The surface that this nanobody covered on its target, a Cro/C1-type helix-turn-helix domain from Romboutsia, was mostly helical. It presented valine, leucine, isoleucine and phenylalanine side chains, interspersed with polar groups from a serine, a lysine and an asparagine. All complexes described here were modelled, and the binding outcomes drawn from them were predictions rather than measurements.

Target sequence: MDRKLLKAIRLYKEYSQNEMAAVLGISRKMYGLKEGGKKDFTVSDVVKIKNHLELSLDDVNKIFFAEIIAK

Starting nanobody: QVQLVESGGGLVQPGGRLRLSCAASGFKGPIELVQWYRQSPGTERELVAAIFIPEGVTDYGDSVKGRFTISRDNAKTTVYLEMNSLKPEDTATYYCSAYSNGELYWGRGTQVTVSS

Residues were numbered sequentially along each chain, not by an antibody scheme. At the outset, the binder's CDR2 lay against target S44, V47, K50 and L57, and its CDR3 against target V43, F65, I68 and I69. Binder Q35 in CDR1 and Y37 in the framework hydrogen-bonded to target N61. Each candidate was made from, and compared with, the best design so far, called the reference.

The first candidate carried L104→I in CDR3, where the leucine had rested on target I68 and I69. It ranked higher and became the reference. The isoleucine touched only target I68, so the contacts did not explain the gain.

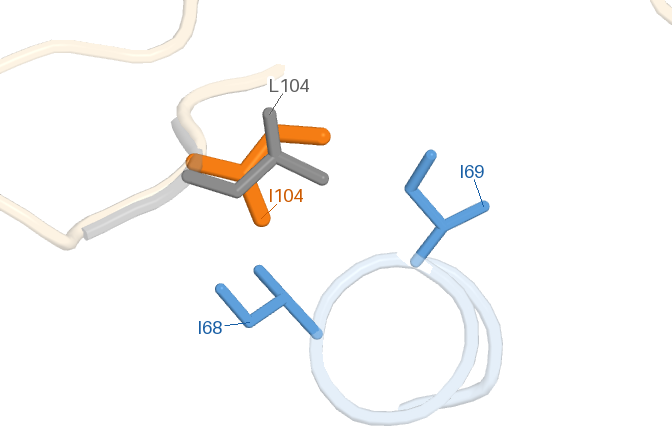
Binder L104→I beside target I68 and I69, with the old side chain in gray, the new one in orange and target residues in blue. Only one of the repeated predictions is pictured each time, with dashes for its possible hydrogen bonds; a bond that most other predictions lack is treated as absent in the text.

In CDR2, F52→P replaced a ring that, in the reference, lay against target V47, K50, L57 and V60. Computed binding went down sharply. The binder could not be placed reliably on the target. Proline probably left much of this nonpolar patch uncovered, and may also have distorted the loop.

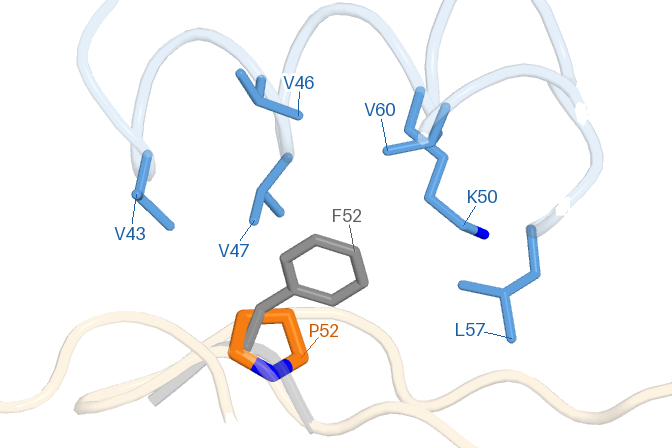
Binder F52→P, overlaid on the reference pose, near target V47, K50, L57 and V60.

Another candidate combined A50→V with F52→G. The binder's alanine had touched target L57, part of the patch under the phenylalanine. This was a far poorer predicted binder, with no dependable model of its complex. Loss of the ring was a plausible cause, although crowding by the valine could not be excluded.

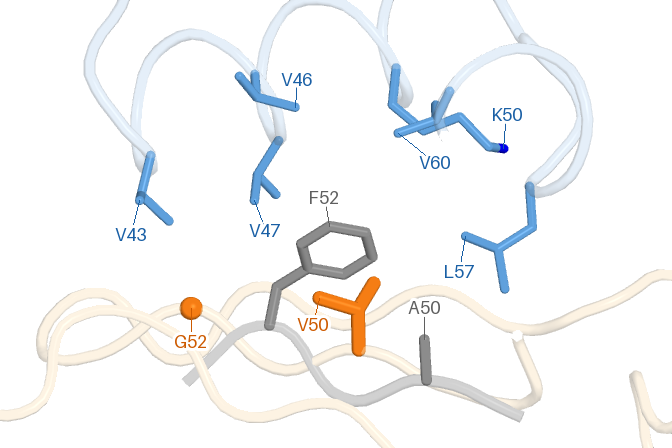
Binder F52→G and A50→V near target V47, K50, L57 and V60.

The replacement I104→F changed the CDR3 isoleucine that touched only target I68. Predicted binding was much stronger, and the candidate became the reference. The phenylalanine reached target F65 and I69 as well as I68, suggesting that a broad ring spanned this hydrophobic stretch of helix better than a branched aliphatic chain.

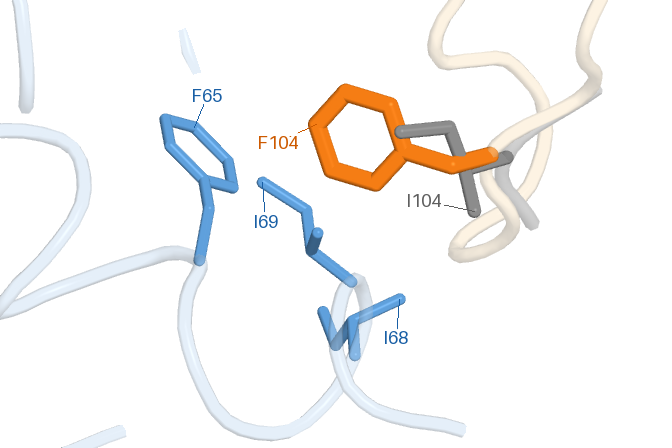
Binder I104→F with target F65, I68 and I69.

With F104→A, the binder's ring over target F65, I68 and I69 gave way to a methyl group. The candidate ranked far lower. Alanine kept only the contact with target I68; elsewhere, binder Y37 gained target I69, while binder F52 lost target L57 and V60. The small side chain probably buried too little of the helix.

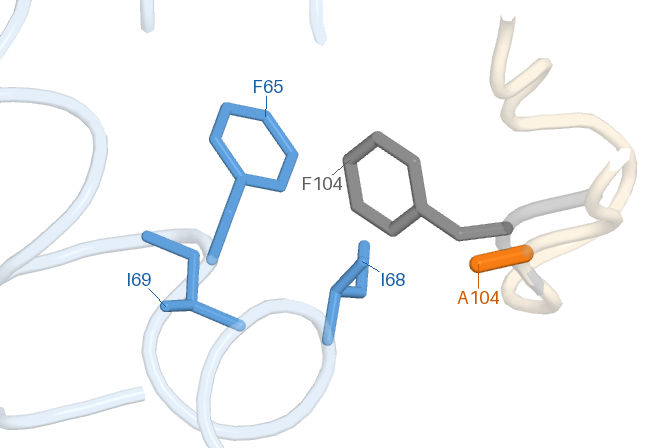
Binder F104→A with target F65, I68 and I69.

Also in CDR3, G102→T added a side chain where glycine had only grazed target I68. Computed binding was essentially unchanged, and the glycine was retained. Threonine was just as marginal a neighbour of target I68, apparently adding nothing to the interface.

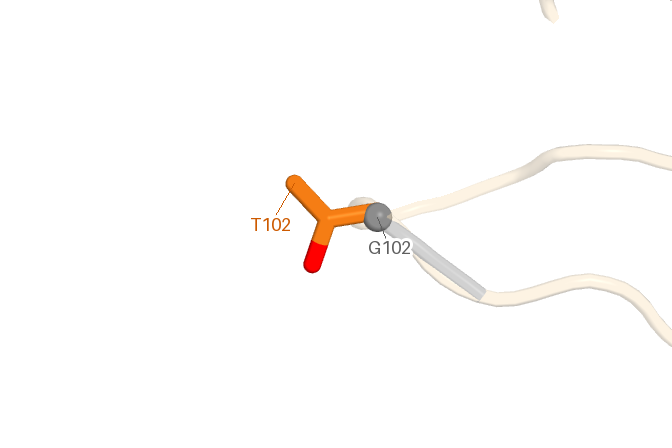
Binder G102→T, with no target residue near enough to be drawn.

The CDR1 replacement E32→S shortened a side chain that leaned on target V43. This candidate underperformed in silico. Serine still met that valine, but contacts were lost between binder F52 and target L57, binder E55 and target S44, and binder W106 and target I69. The glutamate may therefore have helped to seat the binder as a whole.

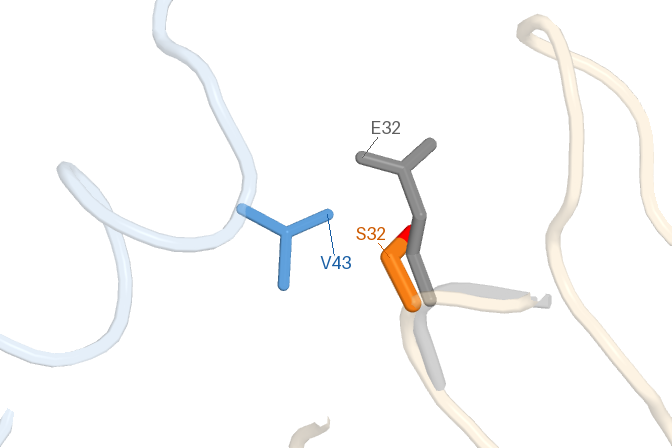
Binder E32→S next to target V43.

In CDR2, D59→W exchanged an aspartate that touched target K50 and L57 and formed a salt bridge with the lysine. Predicted binding was far weaker, and the model settled on no trustworthy arrangement. The indole removed the charge and was perhaps too bulky for the site.

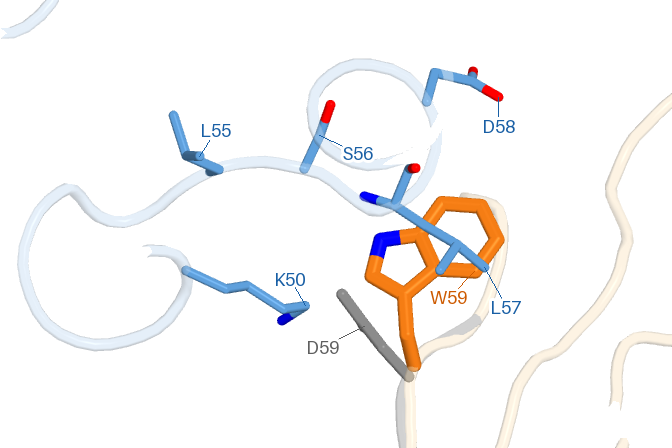
Binder D59→W, overlaid on the reference pose, near target K50, L55, S56, L57 and D58.

The replacements Y99→V and F104→V came together in CDR3. The tyrosine had covered target V43, F65 and I68, and the phenylalanine target F65, I68 and I69. The pair ranked much lower. Binder V99 merely brushed target V43 and F65, and binder V104 scarcely reached target I68. Both valines seemed too short for this surface, though their separate costs were unknown.

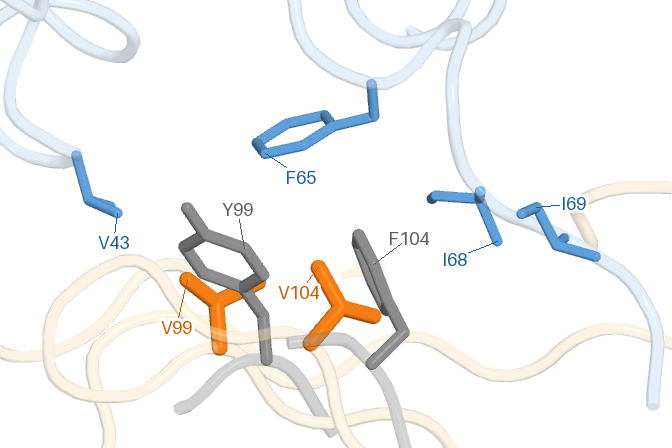
Binder Y99→V and F104→V with target V43, F65, I68 and I69.

With D59→N, a neutral amide replaced the binder carboxylate that paired with target K50 beside target L57. The candidate ranked about level with the reference, which kept its aspartate. Asparagine retained both neighbours and hydrogen-bonded to the backbone of target L55, while the backbone of binder T58 bonded to target K50 and nearby packing shifted. The salt bridge thus appeared dispensable when a polar residue of similar size allowed other bonds to form.

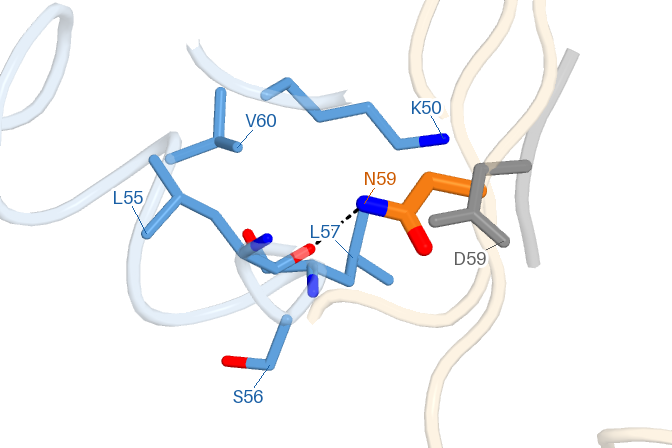
Binder D59→N among target K50, L55, S56, L57 and V60.

One candidate joined F52→Y to G102→R. The binder's phenylalanine had lain on target V47, K50, L57 and V60, while its glycine hardly met target I68. The combination outperformed the reference in silico, and both replacements were carried forward. Tyrosine contacted target V43, V47, K50 and V60, arginine formed a salt bridge with D40 in a target loop, and binder D59 gained a hydrogen bond to the backbone of target L57. The new charge pair, the altered ring packing or both could have supplied the gain.

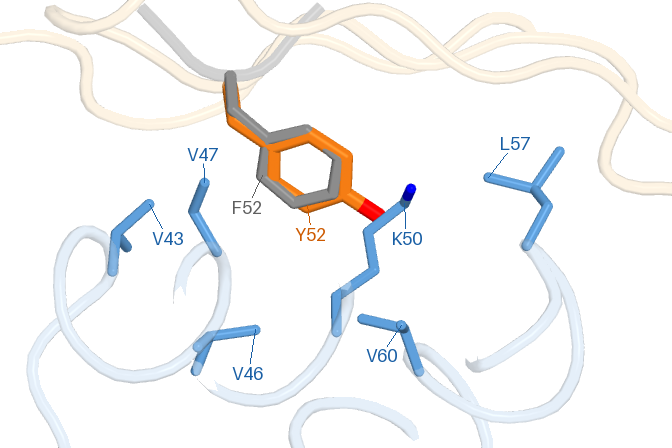
Binder F52→Y near target V43, V47, K50, L57 and V60.

Next, L33→R in CDR1 accompanied V57→L in CDR2, at positions that had touched target F65 and V47, respectively. Computed binding went down steeply. The arginine stayed against target F65 and hydrogen-bonded to target N61, but binder Q35 lost its own bond to that asparagine. The new leucine met target K50, while binder Y52 lost target V43 and K50. Each larger side chain may have displaced a useful neighbour, and neither could be blamed alone.

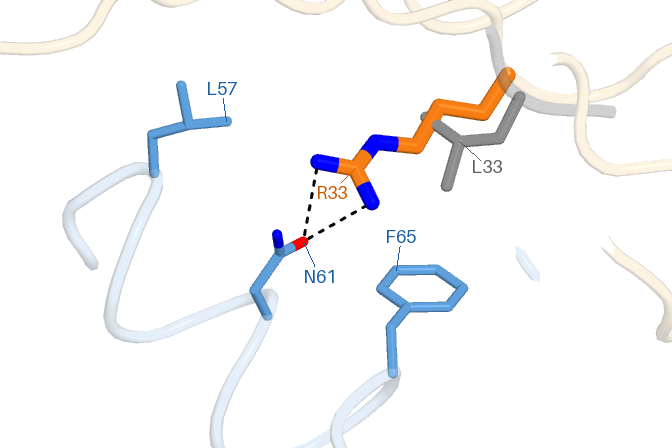
Binder L33→R with target L57, N61 and F65.

The replacement Y99→D put a carboxylate where the binder's ring had covered target V43, F65 and I68. The result was a much poorer predicted binder, whose position on the target remained uncertain. Burying a charge among nonpolar side chains, with no partner to compensate for lost water, was probably costly.

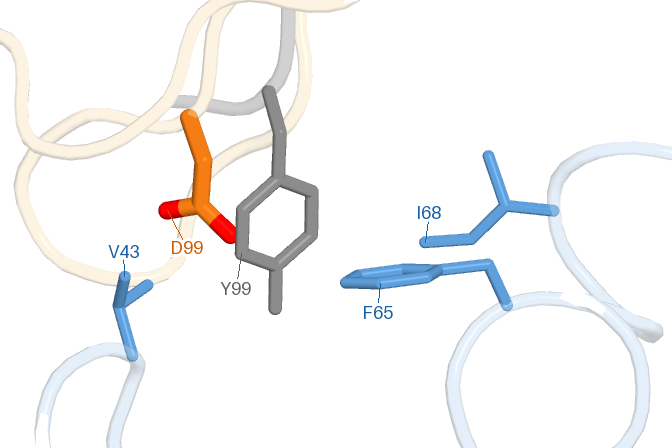
Binder Y99→D with target V43, F65 and I68.

In CDR2, Y52→H was paired with D59→E. The tyrosine had contacted target V43, V47, K50 and V60, and the aspartate had bonded to target K50 and the backbone of target L57. This candidate ranked far lower and gave no reliable complex. Histidine, smaller and more polar, may have suited the valines poorly, or the longer glutamate may have fitted badly despite keeping the charge.

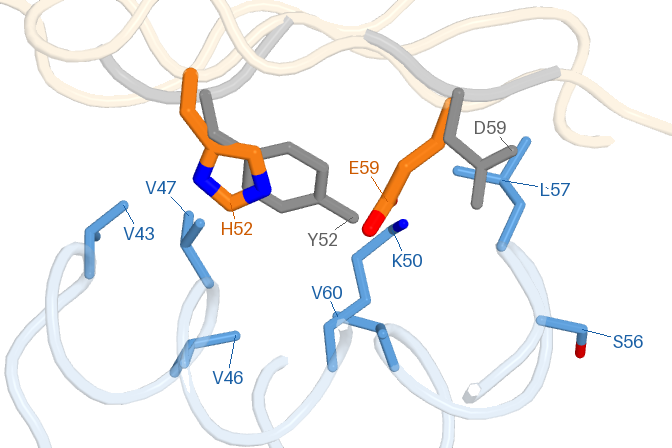
Binder Y52→H and D59→E, overlaid on the reference pose, near target V43, V47, K50, L57 and V60.

With F104→I, isoleucine returned to the CDR3 position where phenylalanine spanned target F65, I68 and I69. Predicted binding was weaker. The isoleucine touched target I68 and I69 but missed F65, which supported the inference that the ring's reach to this aromatic partner mattered.

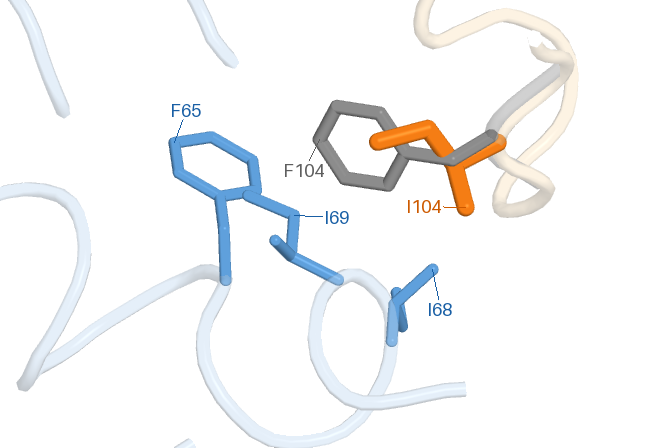
Binder F104→I with target F65, I68 and I69.

The replacements Q35→I and Y99→Q altered a binder glutamine bonded to target N61 and the tyrosine lying on target V43, F65 and I68. Together they underperformed by a wide margin in silico. The isoleucine met target F65 but could not form the side-chain hydrogen bond, and binder Y37 also lost its bond to target N61. The new glutamine only skimmed target V43. Lost polar bonds and lost nonpolar cover could both have contributed.

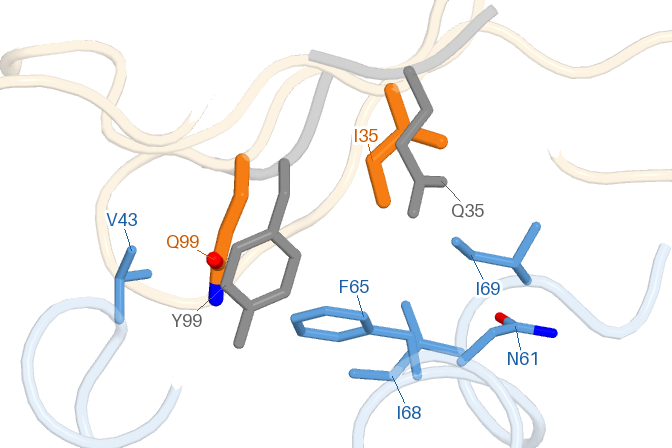
Binder Y99→Q and Q35→I with target V43, N61, F65, I68 and I69.

On its own, Y52→I substituted a branched aliphatic chain for the binder's ring over target V43, V47, K50 and V60. Computed binding went far down, and no bound orientation could be assigned with confidence. Hydrophobicity alone was apparently insufficient here; the patch seemed to need the breadth of a large, flat ring.

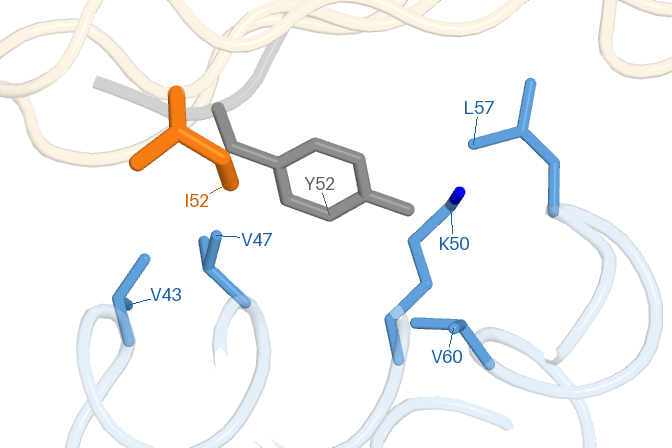
Binder Y52→I near target V43, V47, K50, L57 and V60.

In CDR3, Y99→M placed a flexible thioether chain where tyrosine had met target V43, F65 and I68. Predicted binding stayed about the same, and the reference kept its tyrosine. Methionine contacted only target F65, while binder R102 added packing against target D40 and binder D59 lost its backbone bond to target L57. A long nonpolar side chain therefore seemed adequate at this position, even without a ring.

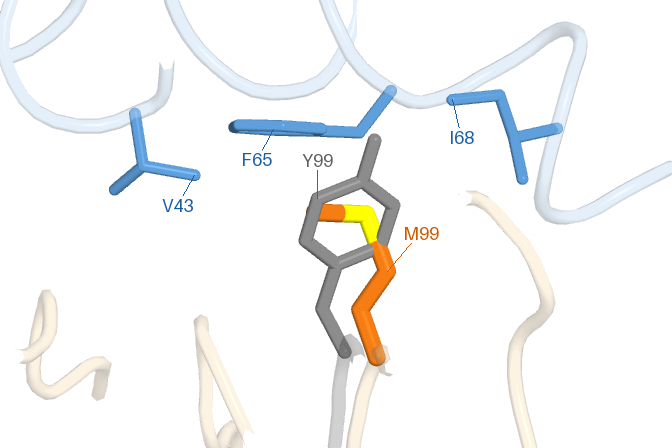
Binder Y99→M with target V43, F65 and I68.

The replacement F104→R brought a positive charge to the binder position facing target F65, I68 and I69. The candidate ranked much lower. Arginine hydrogen-bonded to the backbone of target F65 but kept none of the ring's packing, and the polar bond probably could not repay the loss of hydrophobic burial.

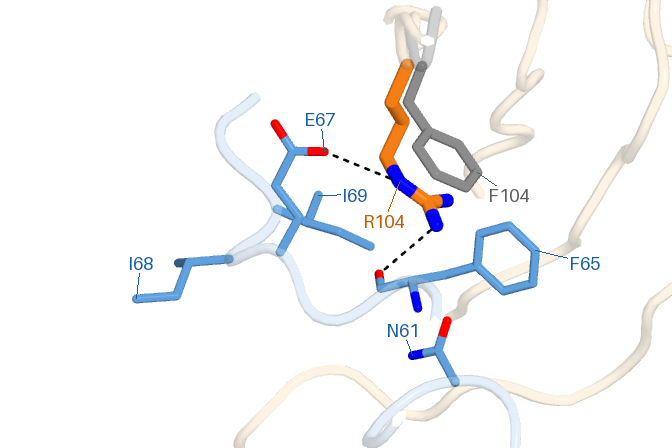
Binder F104→R near target N61, F65, E67, I68 and I69.

The best design overall differed from the start by F52→Y, G102→R and L104→F. It was a far better predicted binder than the starting nanobody, and its interface was modelled with confidence.

Final nanobody: QVQLVESGGGLVQPGGRLRLSCAASGFKGPIELVQWYRQSPGTERELVAAIYIPEGVTDYGDSVKGRFTISRDNAKTTVYLEMNSLKPEDTATYYCSAYSNREFYWGRGTQVTVSS

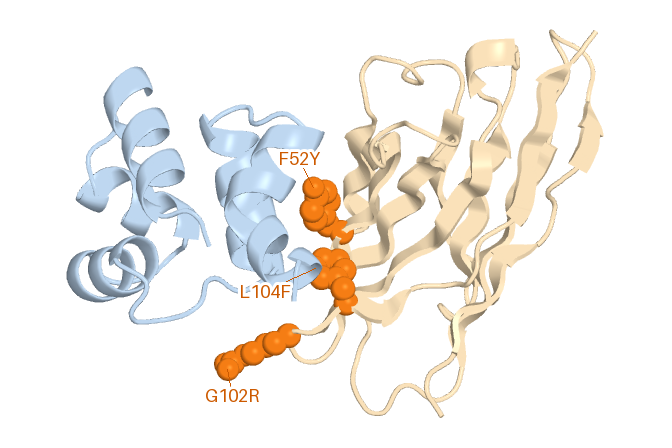
The whole final complex, with the target in pale blue, the binder in pale orange and the side chains that differ from the start as orange spheres.

For this target, the predictions favored large hydrophobic side chains on two helical patches. Binder position 52 called for phenylalanine or tyrosine over target V47, K50 and V60. Position 104 did best with phenylalanine across target F65, I68 and I69, supported by tyrosine or methionine at binder position 99.

Around these anchors, the favored designs kept aspartate or asparagine at binder position 59 beside target K50, glutamate rather than serine at binder position 32, and the hydrogen bonds from binder Q35 and Y37 to target N61. Binder R102 opposite target D40 belonged to the best design, although its benefit was never separated from that of binder Y52. The binder residues to avoid, by these predictions, were proline or isoleucine at 52, a small or positively charged side chain at 104, aspartate at 99 and the bulk of tryptophan at 59.